# Fitting a nanobody to a DUF3144 protein

The target, a DUF3144 domain-containing protein from Simiduia: MAQTNDDAFWQLVEQFIERANDAPESLELTEVGGALMVAASRFNAYALAASSIDKASFKDDRDGLLKDYVNQFRSLLADDLEDYANHYKTLIGNTDEAGDA

The starting nanobody: QWQLVESGGGLVQAGGSLRLSCTASGFTFTRHFYAWYRQTAGNEREWVAFILGNLFPSYAKSVKGRFTISRDNAKNTVYLQMNSLKPEDTAVYYCATRSLLPSASKEKHWGQGTPVTVSS

The two are predicted to dock like this:
């Protein structure tokens, strides 16, 4: 059966999320998010270095690569945060923090 | 009322070049993942390339080095520059998109397709 790289990419995204959801109970949600951030940084640095023509080109391009990576992630996260804000009830549910409690 | 409209297909001789365009309307262009697919008669659609932002283009092995995907956010347009075309590149080319938003459906949306014929 043929599986397109597009479908495999989205399945991999879901698998990363599932792994994060299965993280040890001793880690808080923000610690799990931090681990994902460190892992993404390390793997993407490797991928960008490995796809450079040579060491000199990579060294010349580092500041631009860093800027582009940060801008890409900022855009993704900013839009996701806005979506959670606009659909908070559907995505999270009501907070249990009553003001009078 | 969203639309994806492909254009730029046609007839070209082997070794030639074409640039396909996919223009999006009716939704926020920058919050979507964009890909190109192609389909020959009697076969399933074959993934060709995708792009997420400026850093992460990805290509099928059969087109890597010959095709370049890009996007112009100001024009709400995704491009596929196809160089060194071969007869086996003959297909109907489709633009596809999928929302990245947590709240949105994960369903893929397709354009109408633009036919490309590469003669030997």
């Amino acid at each position: 059966m043929a599986q397109t790289n597009d479908d495999a990419f989205w399945q991999l995204v879901e698998q990363f999320i599932e792994r994060a959801n299965d993280a040890p109970e001793s880690l808080e949600l923000t610690e799990v998010g931090g681990a994902l951030m460190v892992a993404a940084s390390r793997f993407n640095a490797y991928a960008l270095a490995a796809s450079s023509i040579d060491k000199a080109s990579f060294k010349d391009d580092r500041d631009g690569l860093l800027k582009d990576y940060v801008n890409q992630f900022r855009s993704l996260l900013a839009d996701d945060l806005e979506d959670y804000a606009n659909h908070y009830k559907t995505l999270i549910g009501n907070t249990d923090e009553a003001g009078d409690a | 009322q969203w639309q994806l409209v492909e254009s730029g297909g046609g007839l070209v001789q082997a070794g030639g070049s074409l640039r396909l365009s996919c223009t999006a309307s009716g939704f926020t262009f920058t919050r979507h993942f964009y890909a190109w697919y192609r389909q020959t008669a009697g076969n399933e659609r074959e993934w060709v390339a995708f792009i997420l932002g400026n850093l992460f283009p990805s290509y099928a092995k059969s087109v890597k080095g010959r095709f370049t995907i890009s996007r112009d956010n100001a024009k709400n347009t995704v491009y596929l520059q196809m160089n060194s075309l071969k007869p086996e590149d003959t297909a109907v080319y489709y633009c596809a998109t999928r929302s990245l938003l947590p709240s949105a459906s994960k369903e893929k949306h397709w354009g109408q397709g633009t036919p490309v014929t590469v003669s030997s």

The target site is mostly helical, mixing aromatic residues such as Phe9, Trp10, Tyr69 and Tyr84 with acids such as Asp6, Glu14, Asp79 and Asp83. Numbering is sequential along each chain.

Every structure and outcome here is computed, and none is measured. Each trial makes replacements in the best design so far, initially the starting nanobody, which cannot be placed reliably on the target.

## Trial 1: Leu101Arg and Ser103Phe

Problem: Does this CDR3 pair gain or lose predicted affinity?

Solution: It loses predicted affinity. Neither version has a dependable pose, so contacts cannot tell us why.

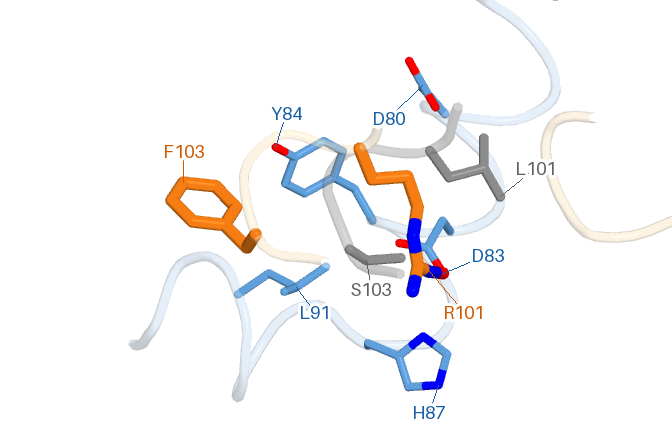
Leu101Arg and Ser103Phe near target Asp83, Tyr84 and His87, the old binder overlaid on the new pose, with old side chains gray, new ones orange and target residues blue. Dashes in these pictures mark polar contacts in a single prediction; some don't hold up in repeat predictions, and the text doesn't count them.

## Trial 2: Leu101Tyr

Problem: Is this CDR3 variant a stronger or weaker predicted binder?

Solution: Weaker. The aromatic ring leaves the placement uncertain, and leucine stays.

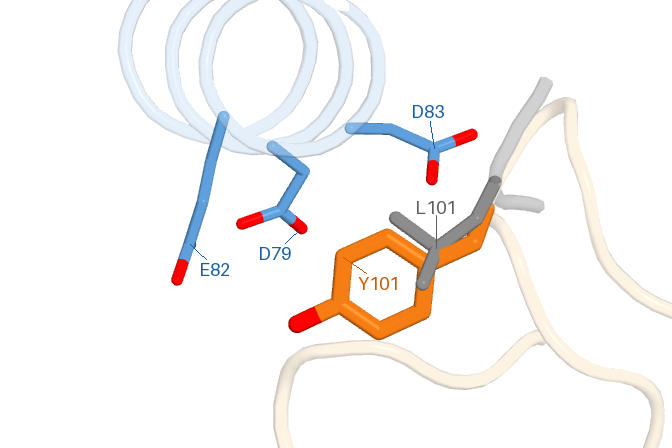
Leu101Tyr near target Asp79, Glu82 and Asp83.

## Trial 3: Arg98Phe

Problem: Is trading this CDR3 charge for a ring favourable for binding?

Solution: Unfavourable, as modelled. An acidic site may prefer arginine, though no trustworthy pose confirms this.

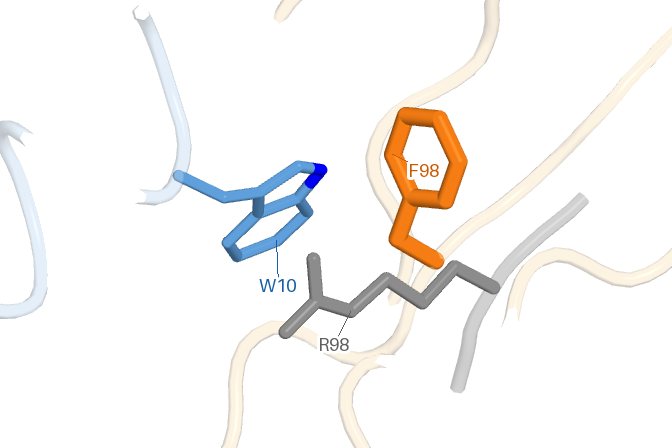
Arg98Phe near target Trp10.

## Trial 4: Lys108Asp

Problem: Would you call this CDR3 charge reversal a gain or a loss?

Solution: A predicted loss. Repulsion from the target's acids is plausible, but the geometry is unresolved.

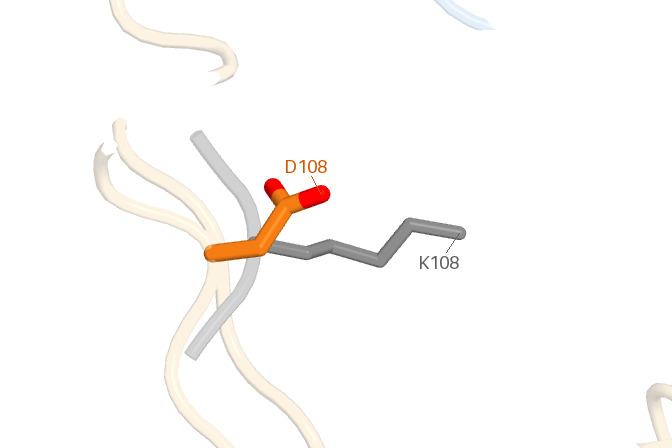
Lys108Asp, the old binder overlaid on the new pose, with no target residue nearby.

## Trial 5: Leu52His and Leu101Asn

Problem: How does binding fare when these CDR2 and CDR3 leucines turn polar?

Solution: Predicted binding is impaired. With both changed and no settled pose, we cannot assign the cost.

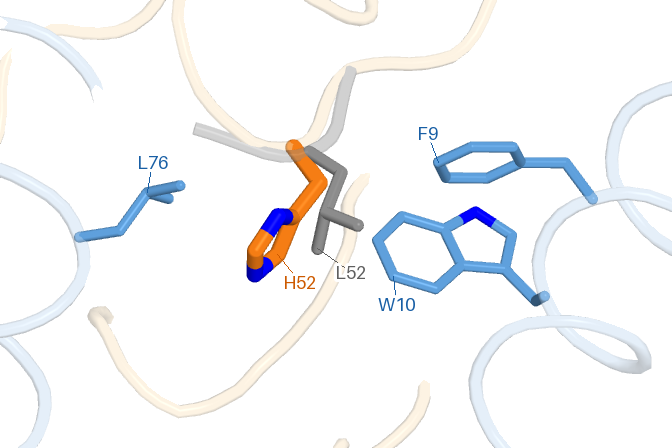
Leu52His near target Phe9, Trp10 and Leu76, the old binder overlaid on the new pose.

## Trial 6: Leu55Pro and Leu101Thr

Problem: Do proline in CDR2 and threonine in CDR3 raise or lower affinity?

Solution: They lower computed affinity. Both shorten a hydrophobic side chain, but there are no reliable contacts to interpret.

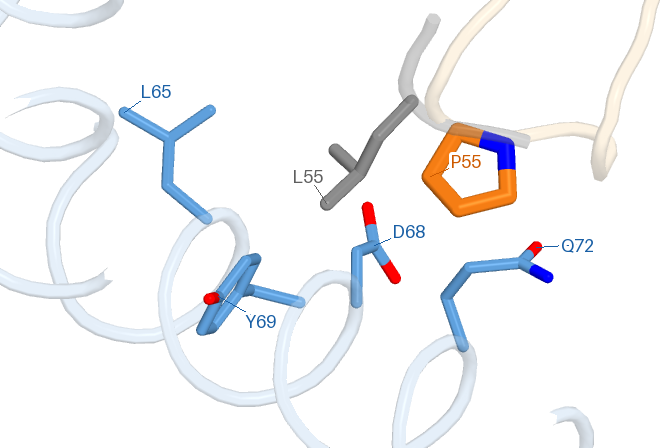
Leu55Pro near target Leu65, Asp68, Tyr69 and Gln72.

## Trial 7: Phe56Ser

Problem: Is the binder stronger or weaker without this CDR2 ring?

Solution: Weaker, by prediction. The ring may supply useful packing surface, although its position is still uncertain.

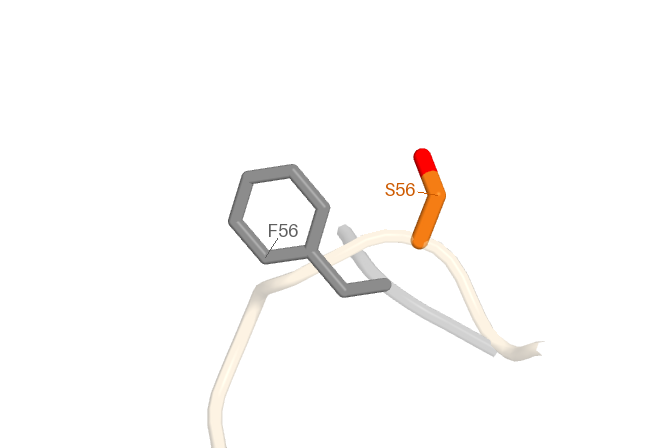
Phe56Ser, the old binder overlaid on the new pose, with no target residue nearby.

## Trial 8: Leu52Gly and Lys108Arg

Problem: Is removing a CDR2 side chain while exchanging CDR3 bases favourable?

Solution: Unfavourable for predicted binding. Charge is preserved, but neither replacement is tested alone and the docking remains doubtful.

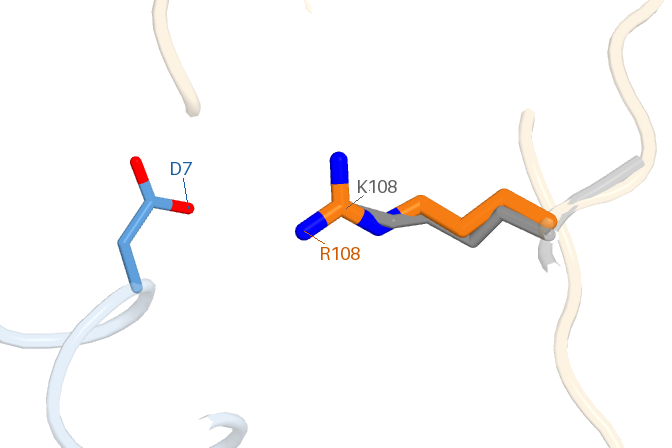
Lys108Arg near target Asp7, the old binder overlaid on the new pose.

## Trial 9: Arg98Glu and Leu100Asp

Problem: Are two acids in CDR3 a gain or a loss, in your view?

Solution: A computed loss, again without a credible pose. Negative charge probably suits this acidic target poorly. The starting nanobody remains the best design so far.

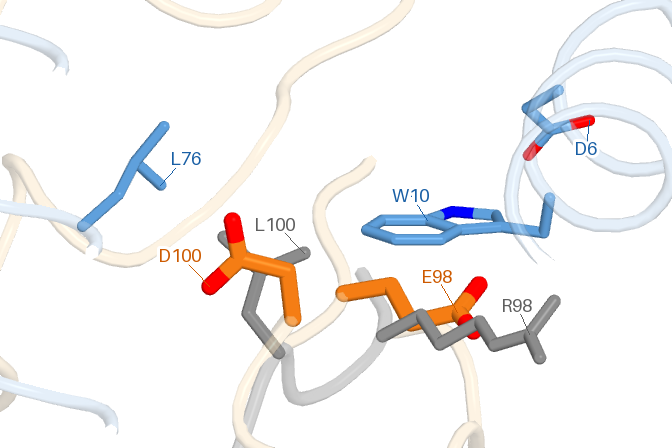
Arg98Glu and Leu100Asp near target Asp6, Trp10 and Leu76.

## Trial 10: Asn54Glu and Leu55Ile

Problem: How would you characterise binding after these CDR2 replacements?

Solution: Predicted binding improves, and both carry forward. A definite pose emerges: Glu54 makes a backbone hydrogen bond with target Gln72, while Ile55 rests against target Asp68, Tyr69 and Gln72. Isoleucine's branching may fit this patch better, but the credit belongs to the pair.

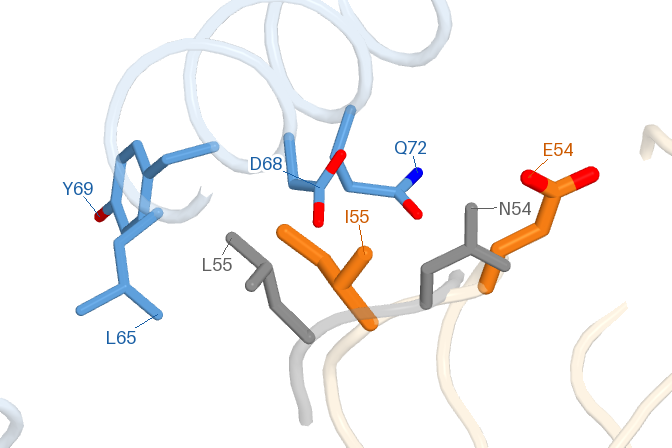
Asn54Glu and Leu55Ile near target Leu65, Asp68, Tyr69 and Gln72.

## Trial 11: Gly53Gln and Pro102Val

Problem: Does this CDR2 and CDR3 combination gain or lose affinity?

Solution: It loses modelled affinity, and the pose becomes unreliable. Gly53 only grazes target Gln72, whereas Pro102 nestles against target Asp80, Asp83, Tyr84 and Leu91. Glutamine may crowd its neighbours, or valine may loosen a loop that proline holds in shape.

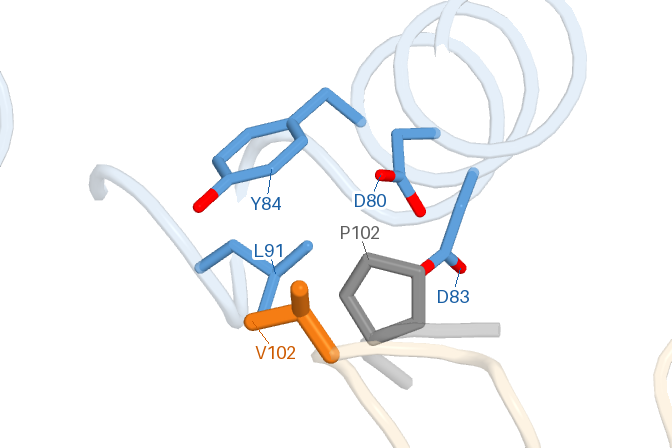
Pro102Val near target Asp80, Asp83, Tyr84 and Leu91.

## Trial 12: Arg31Lys and Ser105Gly

Problem: Is this CDR1 and CDR3 variant stronger or weaker than the best design so far?

Solution: Stronger in prediction, so both replacements stay. Lys31 lies against target Asp79 as arginine does, but here lacks arginine's salt bridges to target Asp79 and Glu82. Position 105 makes no lasting contact either way. These contacts do not explain the gain.

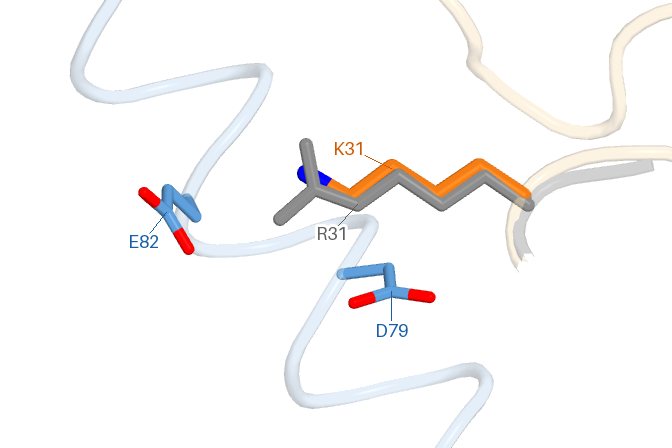
Arg31Lys near target Asp79 and Glu82.

## Trial 13: Ala35Ser and Phe50Tyr

Problem: Is adding a hydroxyl each to CDR1 and CDR2 favourable?

Solution: Favourable for computed binding, and both are kept. Where alanine just brushes target Asp6, Ser35 hydrogen-bonds to it. Tyr50 preserves phenylalanine's packing against target Asn5, Asp6 and Phe9. A small donor suits an aspartate, so the new bond may help, though its effect is not isolated.

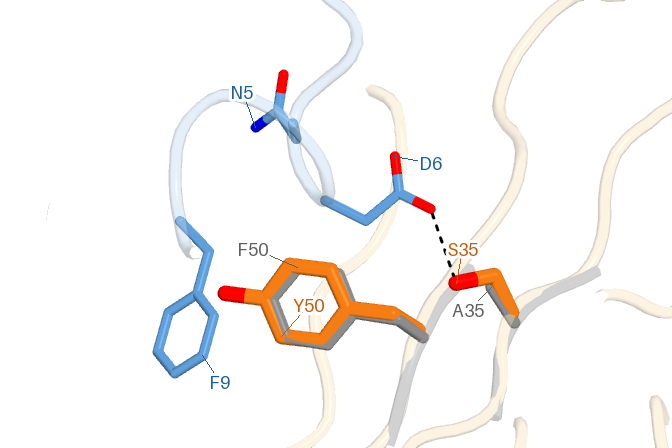
Ala35Ser and Phe50Tyr near target Asn5, Asp6 and Phe9.

## Trial 14: Phe33Thr and Gly53Ser

Problem: Would you expect a gain or a loss from these small polar residues in CDR1 and CDR2?

Solution: A large predicted loss. Phe33 covers target Asp6, Phe9 and Trp10, while threonine scarcely reaches that tryptophan. Ser53 gains packing and a hydrogen bond with target Gln72, but Glu54 loses its backbone bond there.

Elsewhere, Leu100 picks up target Leu76, while Tyr50 leaves target Asn5 and Leu101 leaves target Asp79. The lost aromatic packing plausibly outweighs the additions.

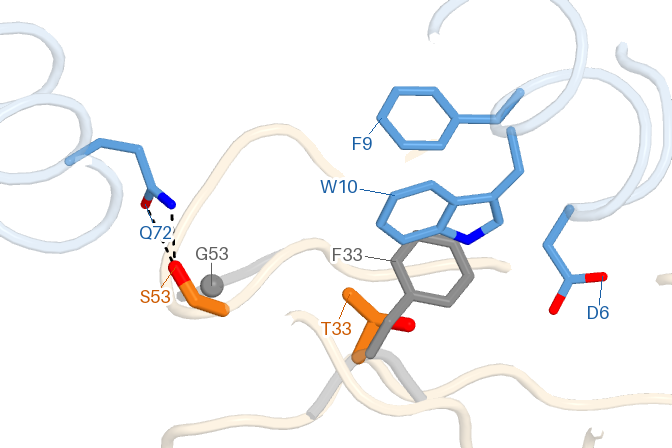
Phe33Thr and Gly53Ser near target Asp6, Phe9, Trp10 and Gln72.

## Trial 15: Pro102Lys

Problem: What does lysine at this CDR3 position do to binding?

Solution: Predicted binding is about unchanged, and proline stays. Lysine retains packing against target Tyr84 and Leu91, and trades packing against target Asp80 and Asp83 for a backbone hydrogen bond with the latter. The exchange seems roughly even, so proline's rigidity does not look essential.

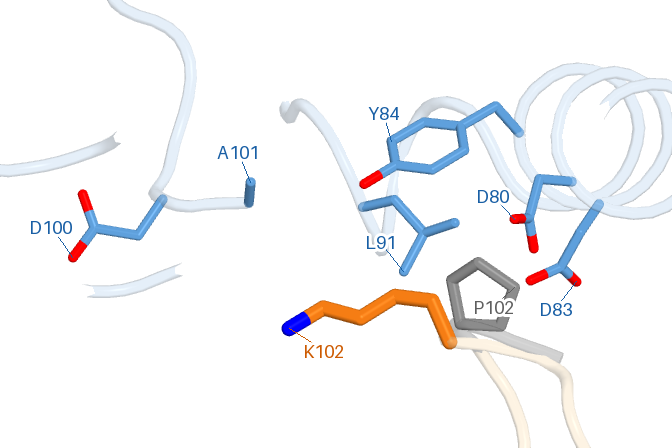
Pro102Lys near target Asp80, Asp83, Tyr84 and Leu91.

## Trial 16: Tyr50Leu and Arg98Trp

Problem: Does affinity rise or fall with one ring fewer in CDR2 and one more aromatic residue in CDR3?

Solution: Expected affinity falls sharply, and no dependable pose remains. The variant gives up the ring that meets target Asn5, Asp6 and Phe9, and the arginine lying against target Trp10. Either could be responsible.

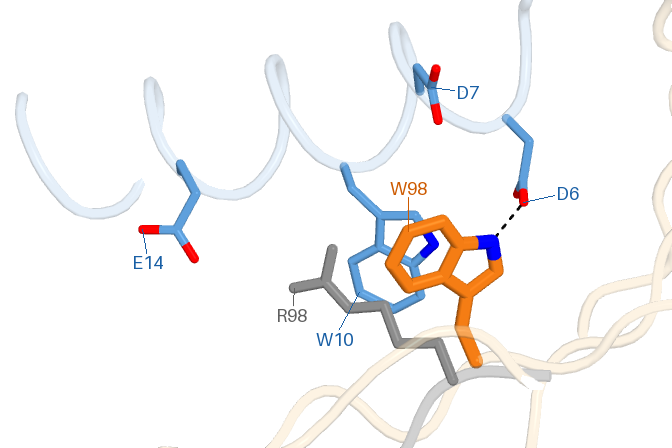
Arg98Trp near target Asp6, Asp7, Trp10 and Glu14.

## Trial 17: Phe33Met and Arg98Tyr

Problem: Do these CDR1 and CDR3 replacements make a stronger or weaker binder?

Solution: Far weaker, as modelled, with its placement now uncertain. Both original residues touch target Trp10. Methionine lacks a flat ring and tyrosine lacks a positive charge, so the fit around that tryptophan may suffer twice.

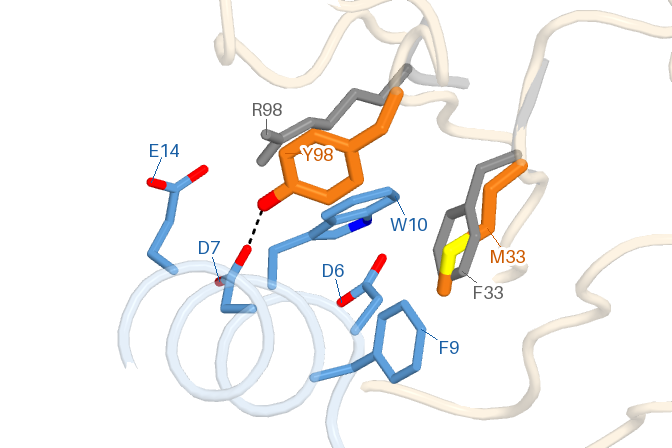
Phe33Met and Arg98Tyr near target Asp6, Phe9, Trp10 and Glu14.

## Trial 18: Pro57Met

Problem: Is this CDR2 replacement favourable or unfavourable?

Solution: Favourable for predicted binding, and it is kept. Neither residue touches the target consistently, so contacts offer no explanation. Removing proline might let the neighbouring loop residues settle better.

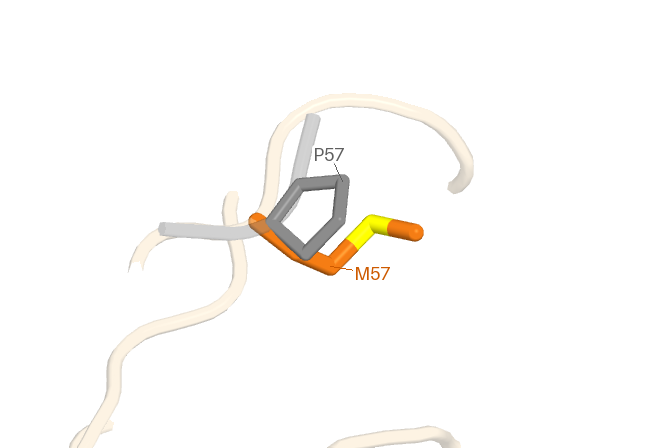
Pro57Met, with no target residue close enough to draw.

## Trial 19: Arg98Trp and Pro102Leu

Problem: Do you judge this hydrophobic CDR3 pair a gain or a loss?

Solution: A large computed loss. Arg98's contact with target Trp10 and Pro102's seat around target Tyr84 give way to an unreliable pose. Every variant replacing Arg98 fares worse, which casts suspicion there, although leucine may contribute.

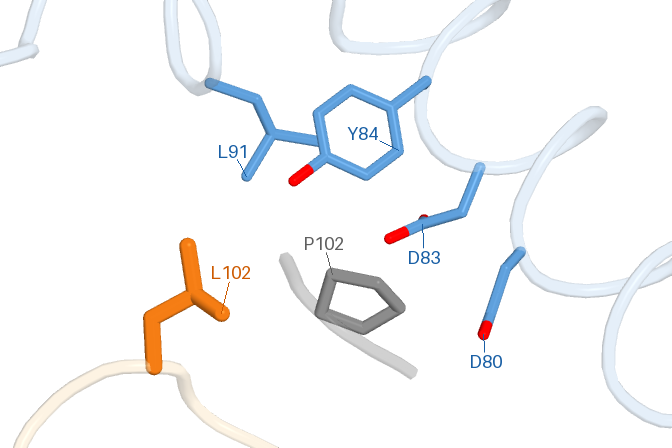
Pro102Leu near target Asp80, Asp83, Tyr84 and Leu91, the variant overlaid on the earlier design's pose.

## What this target wants

The best design overall: QWQLVESGGGLVQAGGSLRLSCTASGFTFTKHFYSWYRQTAGNEREWVAYILGEIFMSYAKSVKGRFTISRDNAKNTVYLQMNSLKPEDTAVYYCATRSLLPSAGKEKHWGQGTPVTVSS

It carries Arg31Lys, Ala35Ser, Phe50Tyr, Asn54Glu, Leu55Ile, Pro57Met and Ser105Gly. Its predicted binding is far better than the starting nanobody's, and its interface is modelled with confidence.

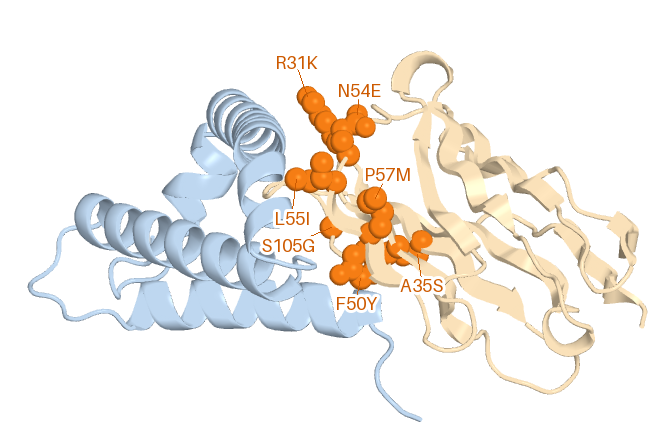
The final complex, target pale blue and binder pale orange, with side chains that differ from the start as orange spheres.

The predictions favour aromatic and hydrophobic cover near the target's N terminus. Binder Phe33, Tyr50 and Leu52 meet target Phe9, while binder Phe33, Arg98 and Leu100 meet target Trp10. Target Asp6 takes hydrogen bonds from binder Ser35 and framework Tyr37, with framework Trp47 packed alongside.

Around target Tyr69 and Gln72, they favour hydrophobic Ile55 and Phe56 beside Glu54's backbone bond. Around target Asp83, they favour packing by Leu101 and Pro102, with lysine tolerated at 102, and hydrogen bonding by a small Ser103.

Positive side chains complement the acids: in the final model, binder Lys31 forms a salt bridge with target Glu82, Lys106 with target Glu14, and Lys108 with target Asp6 and Asp7.

The predictions disfavour replacing binder Arg98, adding acids to CDR3, or placing serine at 56 or tyrosine at 101. On the less direct evidence of paired replacements, they also favour keeping Leu52, Gly53 and the rings at 33 and 50.